How can a small protein grip a surface where greasy side chains and exposed loop backbone lie between positive and negative charges? That is the problem posed by this site on the sulfurtransferase TusA from Rhodobacterales, approached here with a helical minibinder of 93 residues. Nothing has been assayed: all structures and effects on binding are a model's predictions.

Target sequence: MITKLDTKGLLCPLPVLKARKTLSKLAQGDILHVYATDPAAIVDMPHYCAESGHILLDIEEQSDGVTLYKIEKN

Starting binder: SYAGMSREEKLRLIRREVRRYRSRNWFGQRDAIKAEIHDNMVIGGNPNPTAAQVDAEYERMKKHHSRMLIRLRVDQMGLSEADFDRLVRELVQ

In silico complex, binder last:
Amino acid sequence: MITKLDTKGLLCPLPVLKARKTLSKLAQGDILHVYATDPAAIVDMPHYCAESGHILLDIEEQSDGVTLYKIEKN
Amino acid sequence: SYAGMSREEKLRLIRREVRRYRSRNWFGQRDAIKAEIHDNMVIGGNPNPTAAQVDAEYERMKKHHSRMLIRLRVDQMGLSEADFDRLVRELVQ
């Protein structure tokens, strides 16, 4: 199951806090796609995944300053 | 890039950025951040978080994320571990 979470325009740490909340509602193996524009998310998202044990599958740079974080719930 | 910047210029930039980050991102959004912390505590098994519990987690997270930003910039700019330690002591209270 892939869930999308839009955090474009939000300043850190709000994207990672919202990602944490969404992931807590997902089942093991589910995938969360987080869209973020604050460059500081490149610090927050990998660190959160390492601390929580979730798997950071990919970081995709998109157009217009958007970064997509793909996270597997573990 | 950071090539050609003196150590003093690098330190000045980090201080400015970290102070702005703590003011704009954390203090400026404190109500929204605390609301997310509250909700995450509820989902995590505390159905009635107190204001003191939320405030403590907010302060803990602000310190932790501030330290991580300093870590990132010190590494990117090629500064020393001594510089990292001094910046944390100065900026993260």
């Amino acid at each position: 199951m892939i869930t999308k979470l839009d955090t474009k325009g939000l300043l850190c740490p709000l994207p990672v806090l919202k990602a944490r909340k969404t992931l807590s509602k997902l089942a093991q193996g589910d995938i969360l796609h987080v869209y973020a524009t604050d460059p500081a998310a490149i610090v927050d998202m990998p660190h959160y995944c390492a601390e929580s044990g979730h798997i950071l599958l990919d970081i995709e740079e998109q157009s217009d300053g958007v970064t997509l974080y793909k996270i597997e719930k573990n | 890039s950071y090539a050609g910047m003196s150590r003093e210029e690098k330190l000045r930039l980090i201080r400015r950025e970290v102070r702005r980050y703590r003011s704009r991102n954390w203090f400026g959004q404190r109500d929204a951040i605390k609301a997310e912390i509250h909700d995450n505590m509820v989902i995590g098994g505390n159905p009635n978080p107190t204001a003191a519990q939320v405030d403590a987690e907010y302060e803990r997270m602000k310190k932790h994320h501030s330290r991580m930003l300093i870590r990132l910039r010190v590494d990117q700019m090629g500064l020393s571990e001594a510089d990292f330690d001094r910046l944390v002591r100065e900026l993260v209270q």

Every mutation is in the binder, and its contact partners belong to the target. Each mutant is made from, and compared with, the reference, meaning the best design so far.

On the binder's second helix, His64 hydrogen-bonds to target Glu51, and His65 to Asp44. Does changing histidine 64 to serine and histidine 65 to phenylalanine improve complementarity? Yes, predicted binding improves, and this mutant becomes the reference. Phe65 packs against target Ala40, Val43 and Asp44, while Ser64 only grazes His47 and Glu51, and binder Arg60 gains a salt bridge to Glu51. Added nonpolar packing or reduced crowding may be responsible.

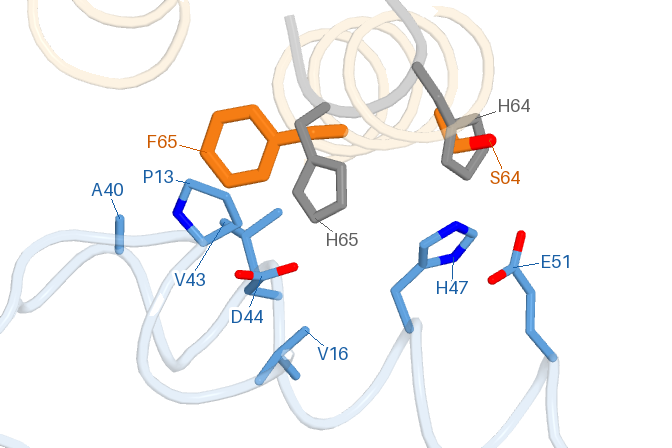
Histidine 64 to serine and histidine 65 to phenylalanine (old side chains gray, new orange), with target residues including Val43, Asp44 and Glu51 in blue. Here and below, any dashes link polar atoms that lie close in one sampled model; the description keeps to bonds found in a majority of the models.

On the first helix, Asn25 hydrogen-bonds to the backbone of target Cys12, and Glu36 forms salt bridges with Lys18 and Lys21. Is changing asparagine 25 to valine and glutamate 36 to glutamine likely to harm binding? Yes, severely: the model finds no reliable docking arrangement. Valine's side chain cannot hydrogen-bond and glutamine has no charge, so either loss could matter.

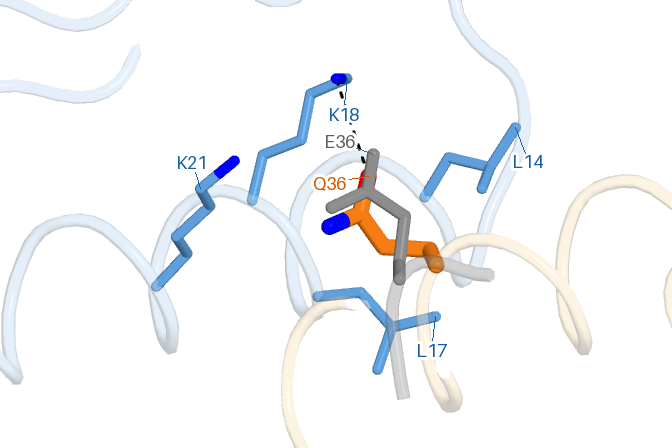
Glutamate 36 to glutamine, near target Leu17, Lys18 and Lys21.

Glu36 also rests against target Leu17, while Leu72, on the second helix, just brushes Val43. Does changing glutamate 36 to leucine and leucine 72 to alanine give a stronger binder or a weaker one? A stronger one, by prediction, and both mutations are carried forward. Leu36 lies against target Leu17 and Lys18, Ala72 meets Val43, and binder Tyr21 and Ser64 gain hydrogen bonds to Asp44 and Glu51, respectively. The lost salt bridges appear dispensable, perhaps because water weakens exposed ion pairs.

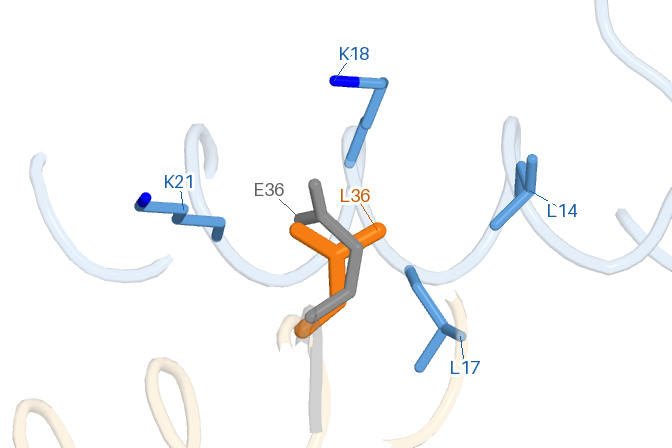
Glutamate 36 to leucine, near target Leu17, Lys18 and Lys21.

Ile33, on the first helix, sits against target Pro13 and Leu17, and Ser64 now hydrogen-bonds to His47 and Glu51. Will changing isoleucine 33 to glutamine and serine 64 to histidine make binding worse? Yes, far worse in the model. Gln33 still reaches the nonpolar patch, and His64 bonds to Glu51, but the binder's Arg60 salt bridge disappears. Burying an amide and crowding position 64 are both plausible costs.

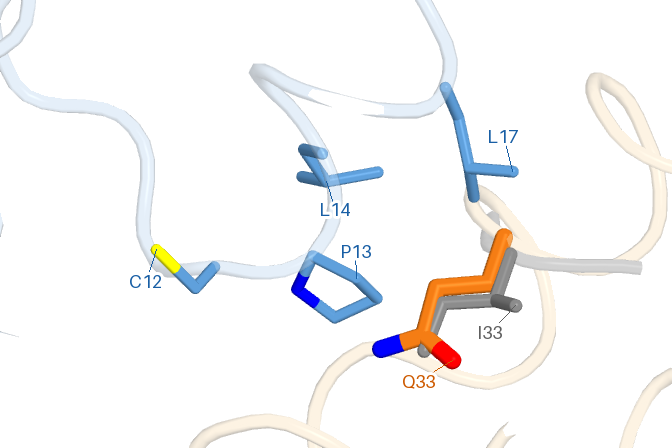
Isoleucine 33 to glutamine, beside target Pro13, Leu14 and Leu17.

Binder Tyr21, on the first helix, touches target Ala40 and bonds to Asp44; Met68, on the second, covers Val43 and His47. Would changing tyrosine 21 to glutamine and methionine 68 to valine let the mutant outcompete the reference? Plausibly not; they are predicted to be evenly matched, and the reference stays. Gln21 makes only glancing contact, and Val68 retains His47, suggesting that neither large side chain is essential.

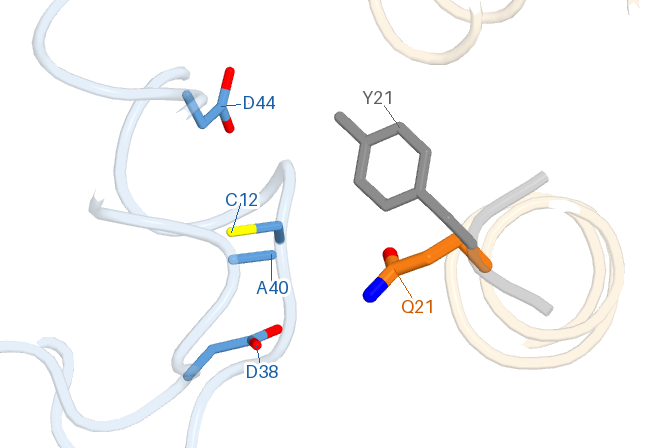
Tyrosine 21 to glutamine, near target Asp38, Ala40 and Asp44.

Ser64 offers a small hydroxyl group to target His47 and Glu51. Does serine 64 to tryptophan improve the fit? No, predicted binding worsens sharply. The indole contacts both residues but hydrogen-bonds to neither, while binder Phe65 loses His47 and Met68 loses Val43. Its bulk probably disturbs its neighbors.

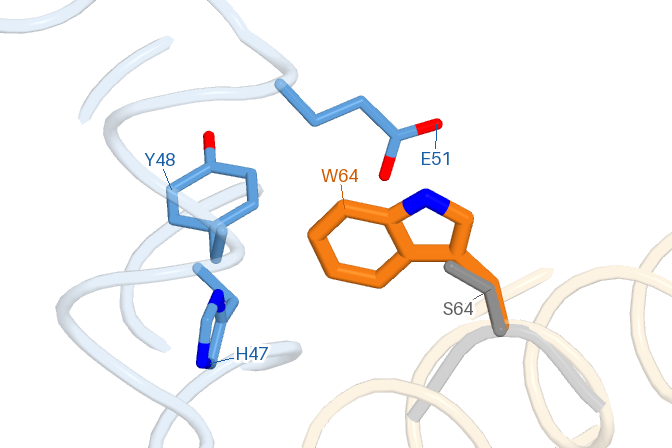
Serine 64 to tryptophan, with target His47, Tyr48 and Glu51.

Along the helix from Ser64 and its hydrogen bonds, Leu69 skims target Val43. Is changing serine 64 to threonine and leucine 69 to valine likely to be harmful? Yes, weaker binding is expected. Val69 settles against Val43, but Met68 loses that contact, and Thr64 scarcely engages His47 or Glu51. Threonine's branch may misdirect its hydroxyl, though the valine could share the blame.

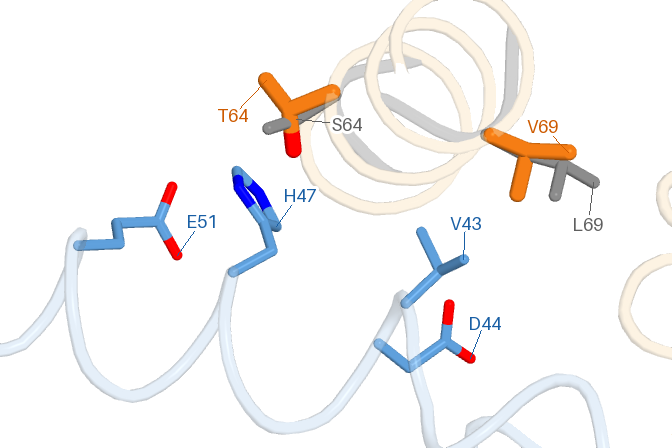
Serine 64 to threonine and leucine 69 to valine, with target Val43, His47 and Glu51.

On the first helix, Arg24 leans on target Leu11, and Ile33 on Pro13 and Leu17. Is a mutant with arginine 24 to methionine and isoleucine 33 to arginine stronger or weaker? Much weaker, as modelled. Met24 keeps the Leu11 contact, but Arg33 merely grazes Leu14, the binder shifts, and its Asn25 releases the Cys12 backbone. A charge facing the nonpolar patch seems the likelier cause.

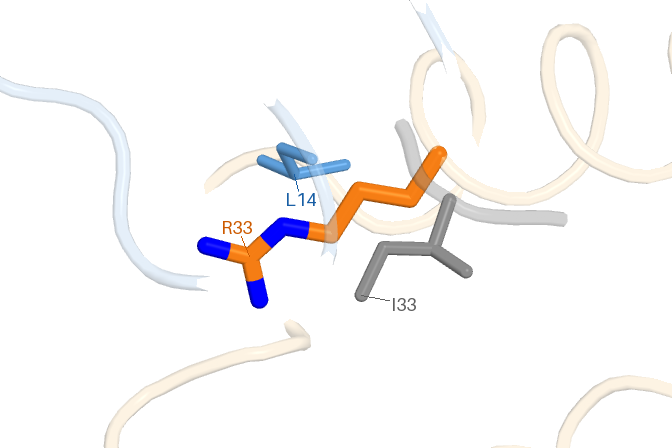
Isoleucine 33 to arginine near target Leu14, with the old binder laid onto the new pose.

Also on the first helix, Trp26 rests on target Pro13, while Gln29 hydrogen-bonds to the backbone of Leu11 and Cys12. Will changing tryptophan 26 to tyrosine and glutamine 29 to phenylalanine worsen binding? Yes, the predicted loss is large, and no trustworthy pose emerges. Phenylalanine cannot replace the amide's hydrogen bonds, and tyrosine may cover the proline less well.

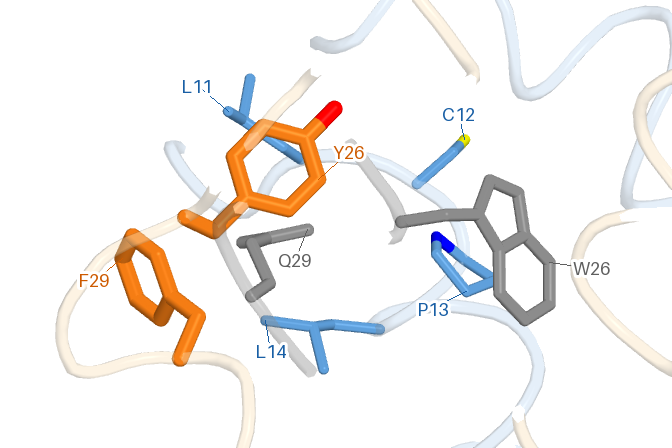
Tryptophan 26 to tyrosine and glutamine 29 to phenylalanine, laid onto the earlier pose beside target Leu11, Cys12, Pro13 and Leu14.

Consider again Ser64, bonded to target His47 and Glu51. Would a serine 64 to tyrosine mutant outcompete the reference? No, it is expected to lose. Tyr64 touches His47 and bonds to its backbone, but gives up Glu51, and binder Phe65 and Met68 shed contacts. As with tryptophan, a large ring seems to spoil the surrounding packing.

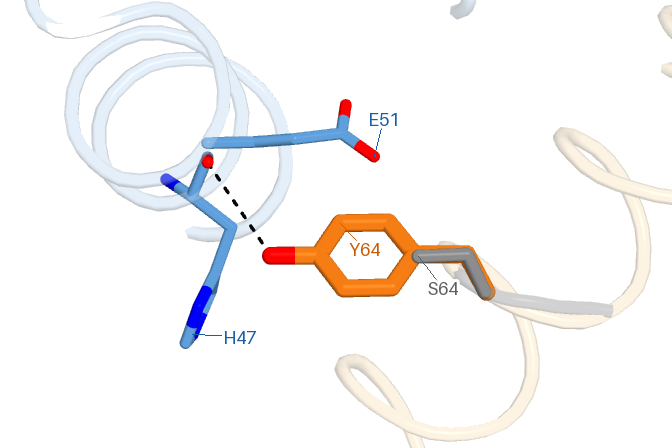
Serine 64 to tyrosine, with target His47 and Glu51.

Met68 spans target Val43 and His47. Does methionine 68 to alanine improve complementarity? Yes, computed binding improves, making this mutant the reference. Ala68 still touches His47, and no new contact explains the gain. Alanine favors helices and has no flexible chain to immobilize; valine suits helices less well, which might be why its mutant only draws level.

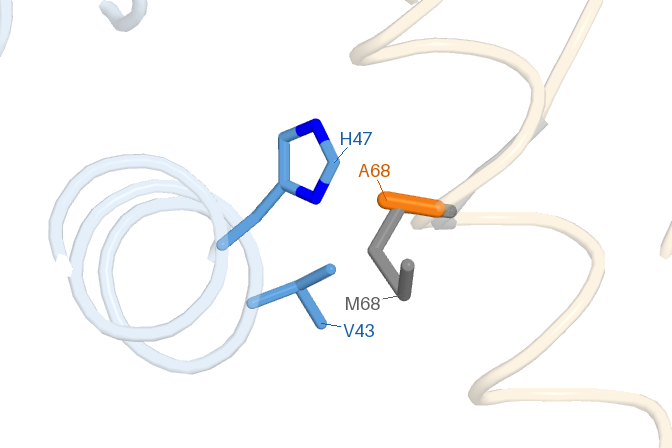
Methionine 68 to alanine, with target Val43 and His47.

Ala32, on the first helix, lightly touches target Leu14, while Phe65 now nestles among Val16, Asp44, His47 and Tyr48. Is changing alanine 32 to glutamate and phenylalanine 65 to aspartate likely to do harm? Yes, predicted binding weakens. Glu32 packs against Leu14, and Asp65 bonds to His47 but sits close to Asp44. Charge repulsion and lost aromatic packing probably outweigh the new contacts.

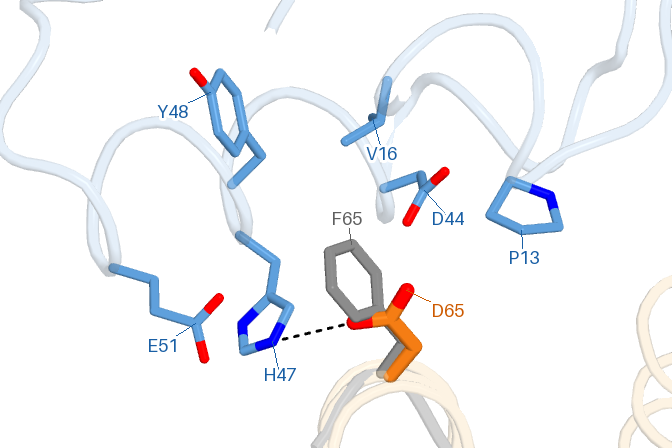
Phenylalanine 65 to aspartate, among target Val16, Asp44, His47 and Tyr48.

Trp26 lies against Pro13 in the target's loop. Does tryptophan 26 to leucine make a stronger binder or a weaker one? A far weaker one, the model predicts. Leu26 finds no lasting contact, and binder Asn25 and Gln29 both lose their bonds to the Cys12 backbone, despite new contacts elsewhere. The broad ring may hold those amides in register with the loop.

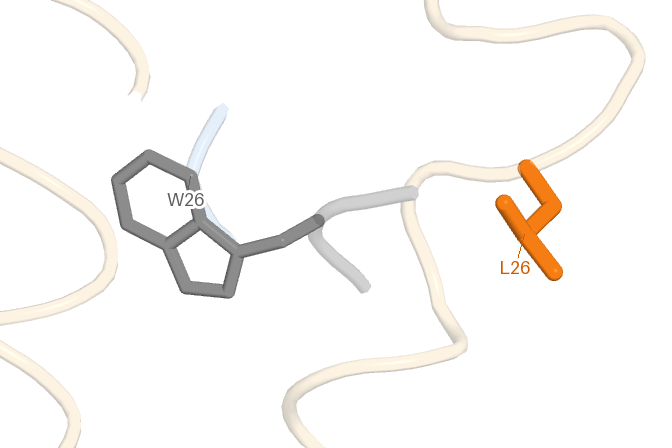
Tryptophan 26 to leucine, with the old binder laid onto the new pose and no target residue near enough to draw.

Binder Arg24 touches target Leu11, and Ile43, further along the first helix, touches Lys21. Will changing arginine 24 to tyrosine and isoleucine 43 to glutamine weaken binding? No, predicted binding is about equal, and the reference stands. Tyr24 has no consistent partner, whereas Gln43 hydrogen-bonds to target Ser24 and the Lys21 backbone. Gain and loss may cancel, or both may be minor.

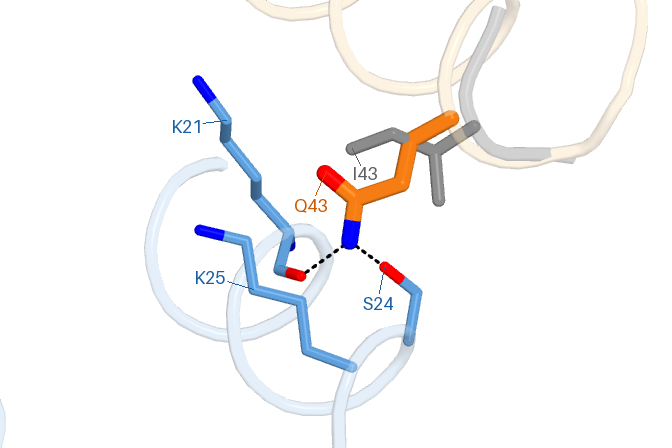
Isoleucine 43 to glutamine, with target Lys21, Ser24 and Lys25.

Leu36 contacts target Leu17 and Lys18; Arg60, on the second helix, pairs with Glu51 but lies near Arg20. Would a mutant with leucine 36 to lysine and arginine 60 to glycine outcompete the reference? Plausibly not; they look evenly matched in the model, and neither mutation is kept. Lys36 preserves the packing, presumably through its hydrocarbon stem, despite the like charge of Lys18. Gly60 gives up an attraction and a repulsion together.

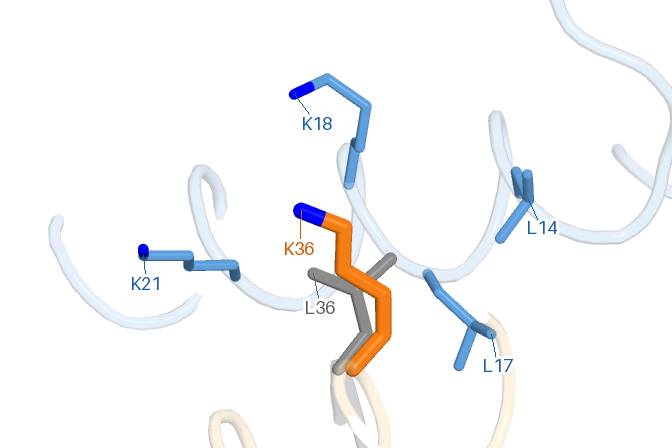
Leucine 36 to lysine, near target Leu17, Lys18 and Lys21.

Ala82 and Arg86, on the binder's third helix, make no persistent target contact. Does changing alanine 82 to serine and arginine 86 to glutamate improve complementarity? No, predicted binding is essentially unchanged, as is the reference. The new residues also stay clear of the target, which probably explains the indifference.

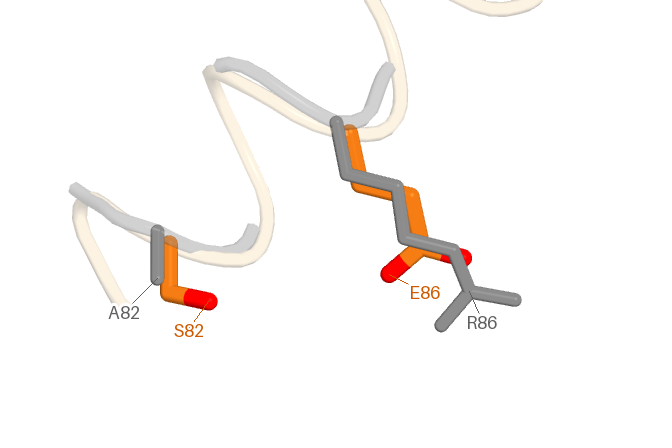
Alanine 82 to serine and arginine 86 to glutamate, with no target residue close enough to show.

Met61, on the second helix, presses on target Leu17, and Ser64 bonds to His47 and Glu51. Is changing methionine 61 to glutamine and serine 64 to histidine likely to be harmful? Yes, modelled binding declines. Gln61 hardly reaches Leu17. His64 keeps both hydrogen bonds, but binder Glu57 and Arg60 lose their salt bridges, and Phe65 loses Tyr48. Poorer nonpolar cover and extra bulk may both contribute.

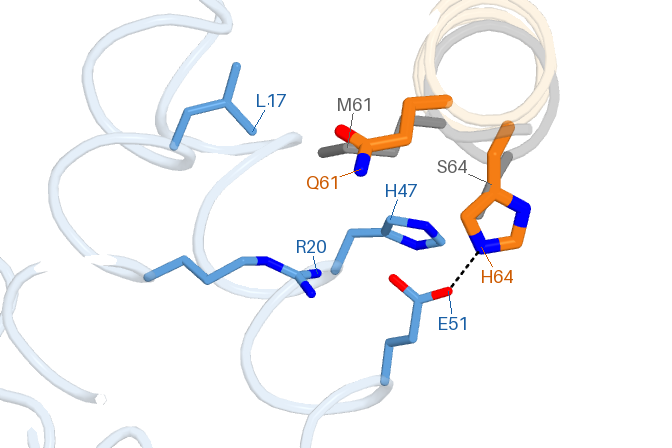
Methionine 61 to glutamine and serine 64 to histidine, with target Leu17, Arg20, His47 and Glu51.

Arg60 bridges to target Glu51 while lying near the positive Arg20. Is an arginine 60 to asparagine mutant stronger or weaker? Neither; it is predicted to bind equivalently, so the reference remains. Asn60 makes no stable contact, and, as with glycine, relief from repulsion may offset the lost bridge.

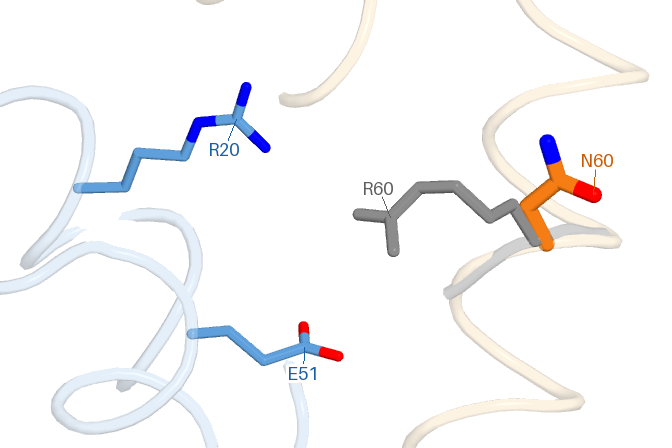
Arginine 60 to asparagine, with target Arg20 and Glu51.

Ile33 covers target Pro13 and Leu17, and Glu57, on the second helix, pairs with Arg20. Will changing isoleucine 33 to proline and glutamate 57 to glutamine make binding worse? Yes, far worse by prediction. Pro33 touches Leu14 instead, Gln57 disengages, and the binder shifts, breaking the bonds from its Asn25 and Gln29 to Cys12. Proline probably distorts the helix as well as removing packing, although the lost salt bridge may add to the cost.

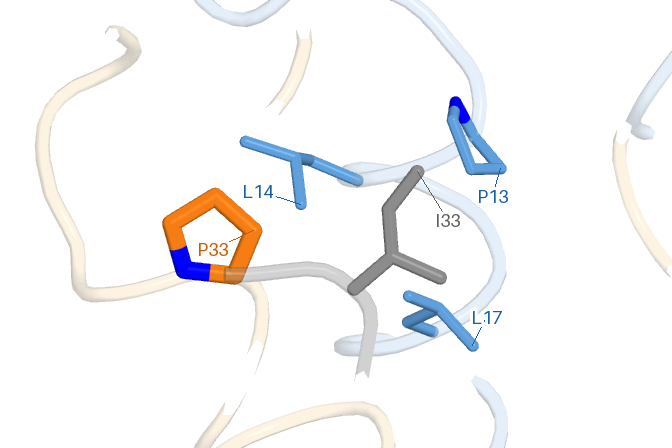
Isoleucine 33 to proline, beside target Pro13, Leu14 and Leu17.

The best design overall combines glutamate 36 to leucine, histidine 64 to serine, histidine 65 to phenylalanine, methionine 68 to alanine and leucine 72 to alanine. It is predicted to bind far better than the start, with a confidently modelled interface.

Final binder: SYAGMSREEKLRLIRREVRRYRSRNWFGQRDAIKALIHDNMVIGGNPNPTAAQVDAEYERMKKSFSRALIRARVDQMGLSEADFDRLVRELVQ

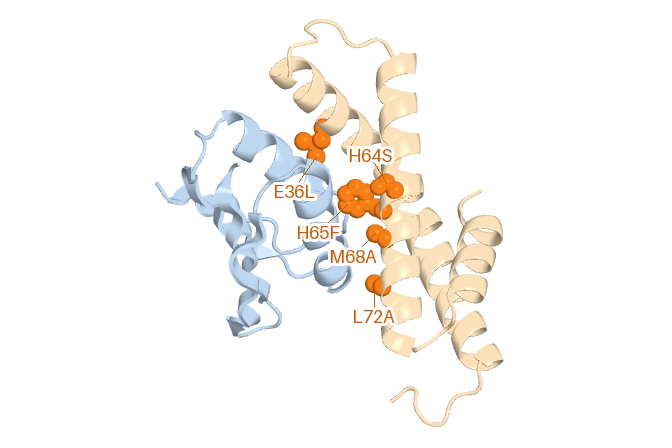
The final complex, with the target pale blue, the binder pale orange and side chains that differ from the start as orange spheres.

What, then, does this target want? At its loop, the predictions favor tryptophan at binder position 26 against target Pro13, flanked by the amides of Asn25 and Gln29, which hydrogen-bond to the exposed backbone. Around target Leu17, they favor nonpolar cover from binder Ile33, Leu36 and Met61, although these positions are only varied in pairs and lysine appears tolerable at 36. Near target His47, they favor a small serine at binder position 64, phenylalanine at 65 and alanine at 68, with another alanine at 72 meeting target Val43.

The predictions argue against polar, charged or helix-breaking residues at binder position 33, leucine at 26, bulky rings at 64, and a negative charge at 65 beside target Asp44. Binder positions 21, 24, 43 and 60 look more forgiving, as do 82 and 86 away from the interface. Overall, the model favors an intact grip on the loop and uncrowded nonpolar packing, and appears to put little weight on the salt bridges from positions 36 and 60.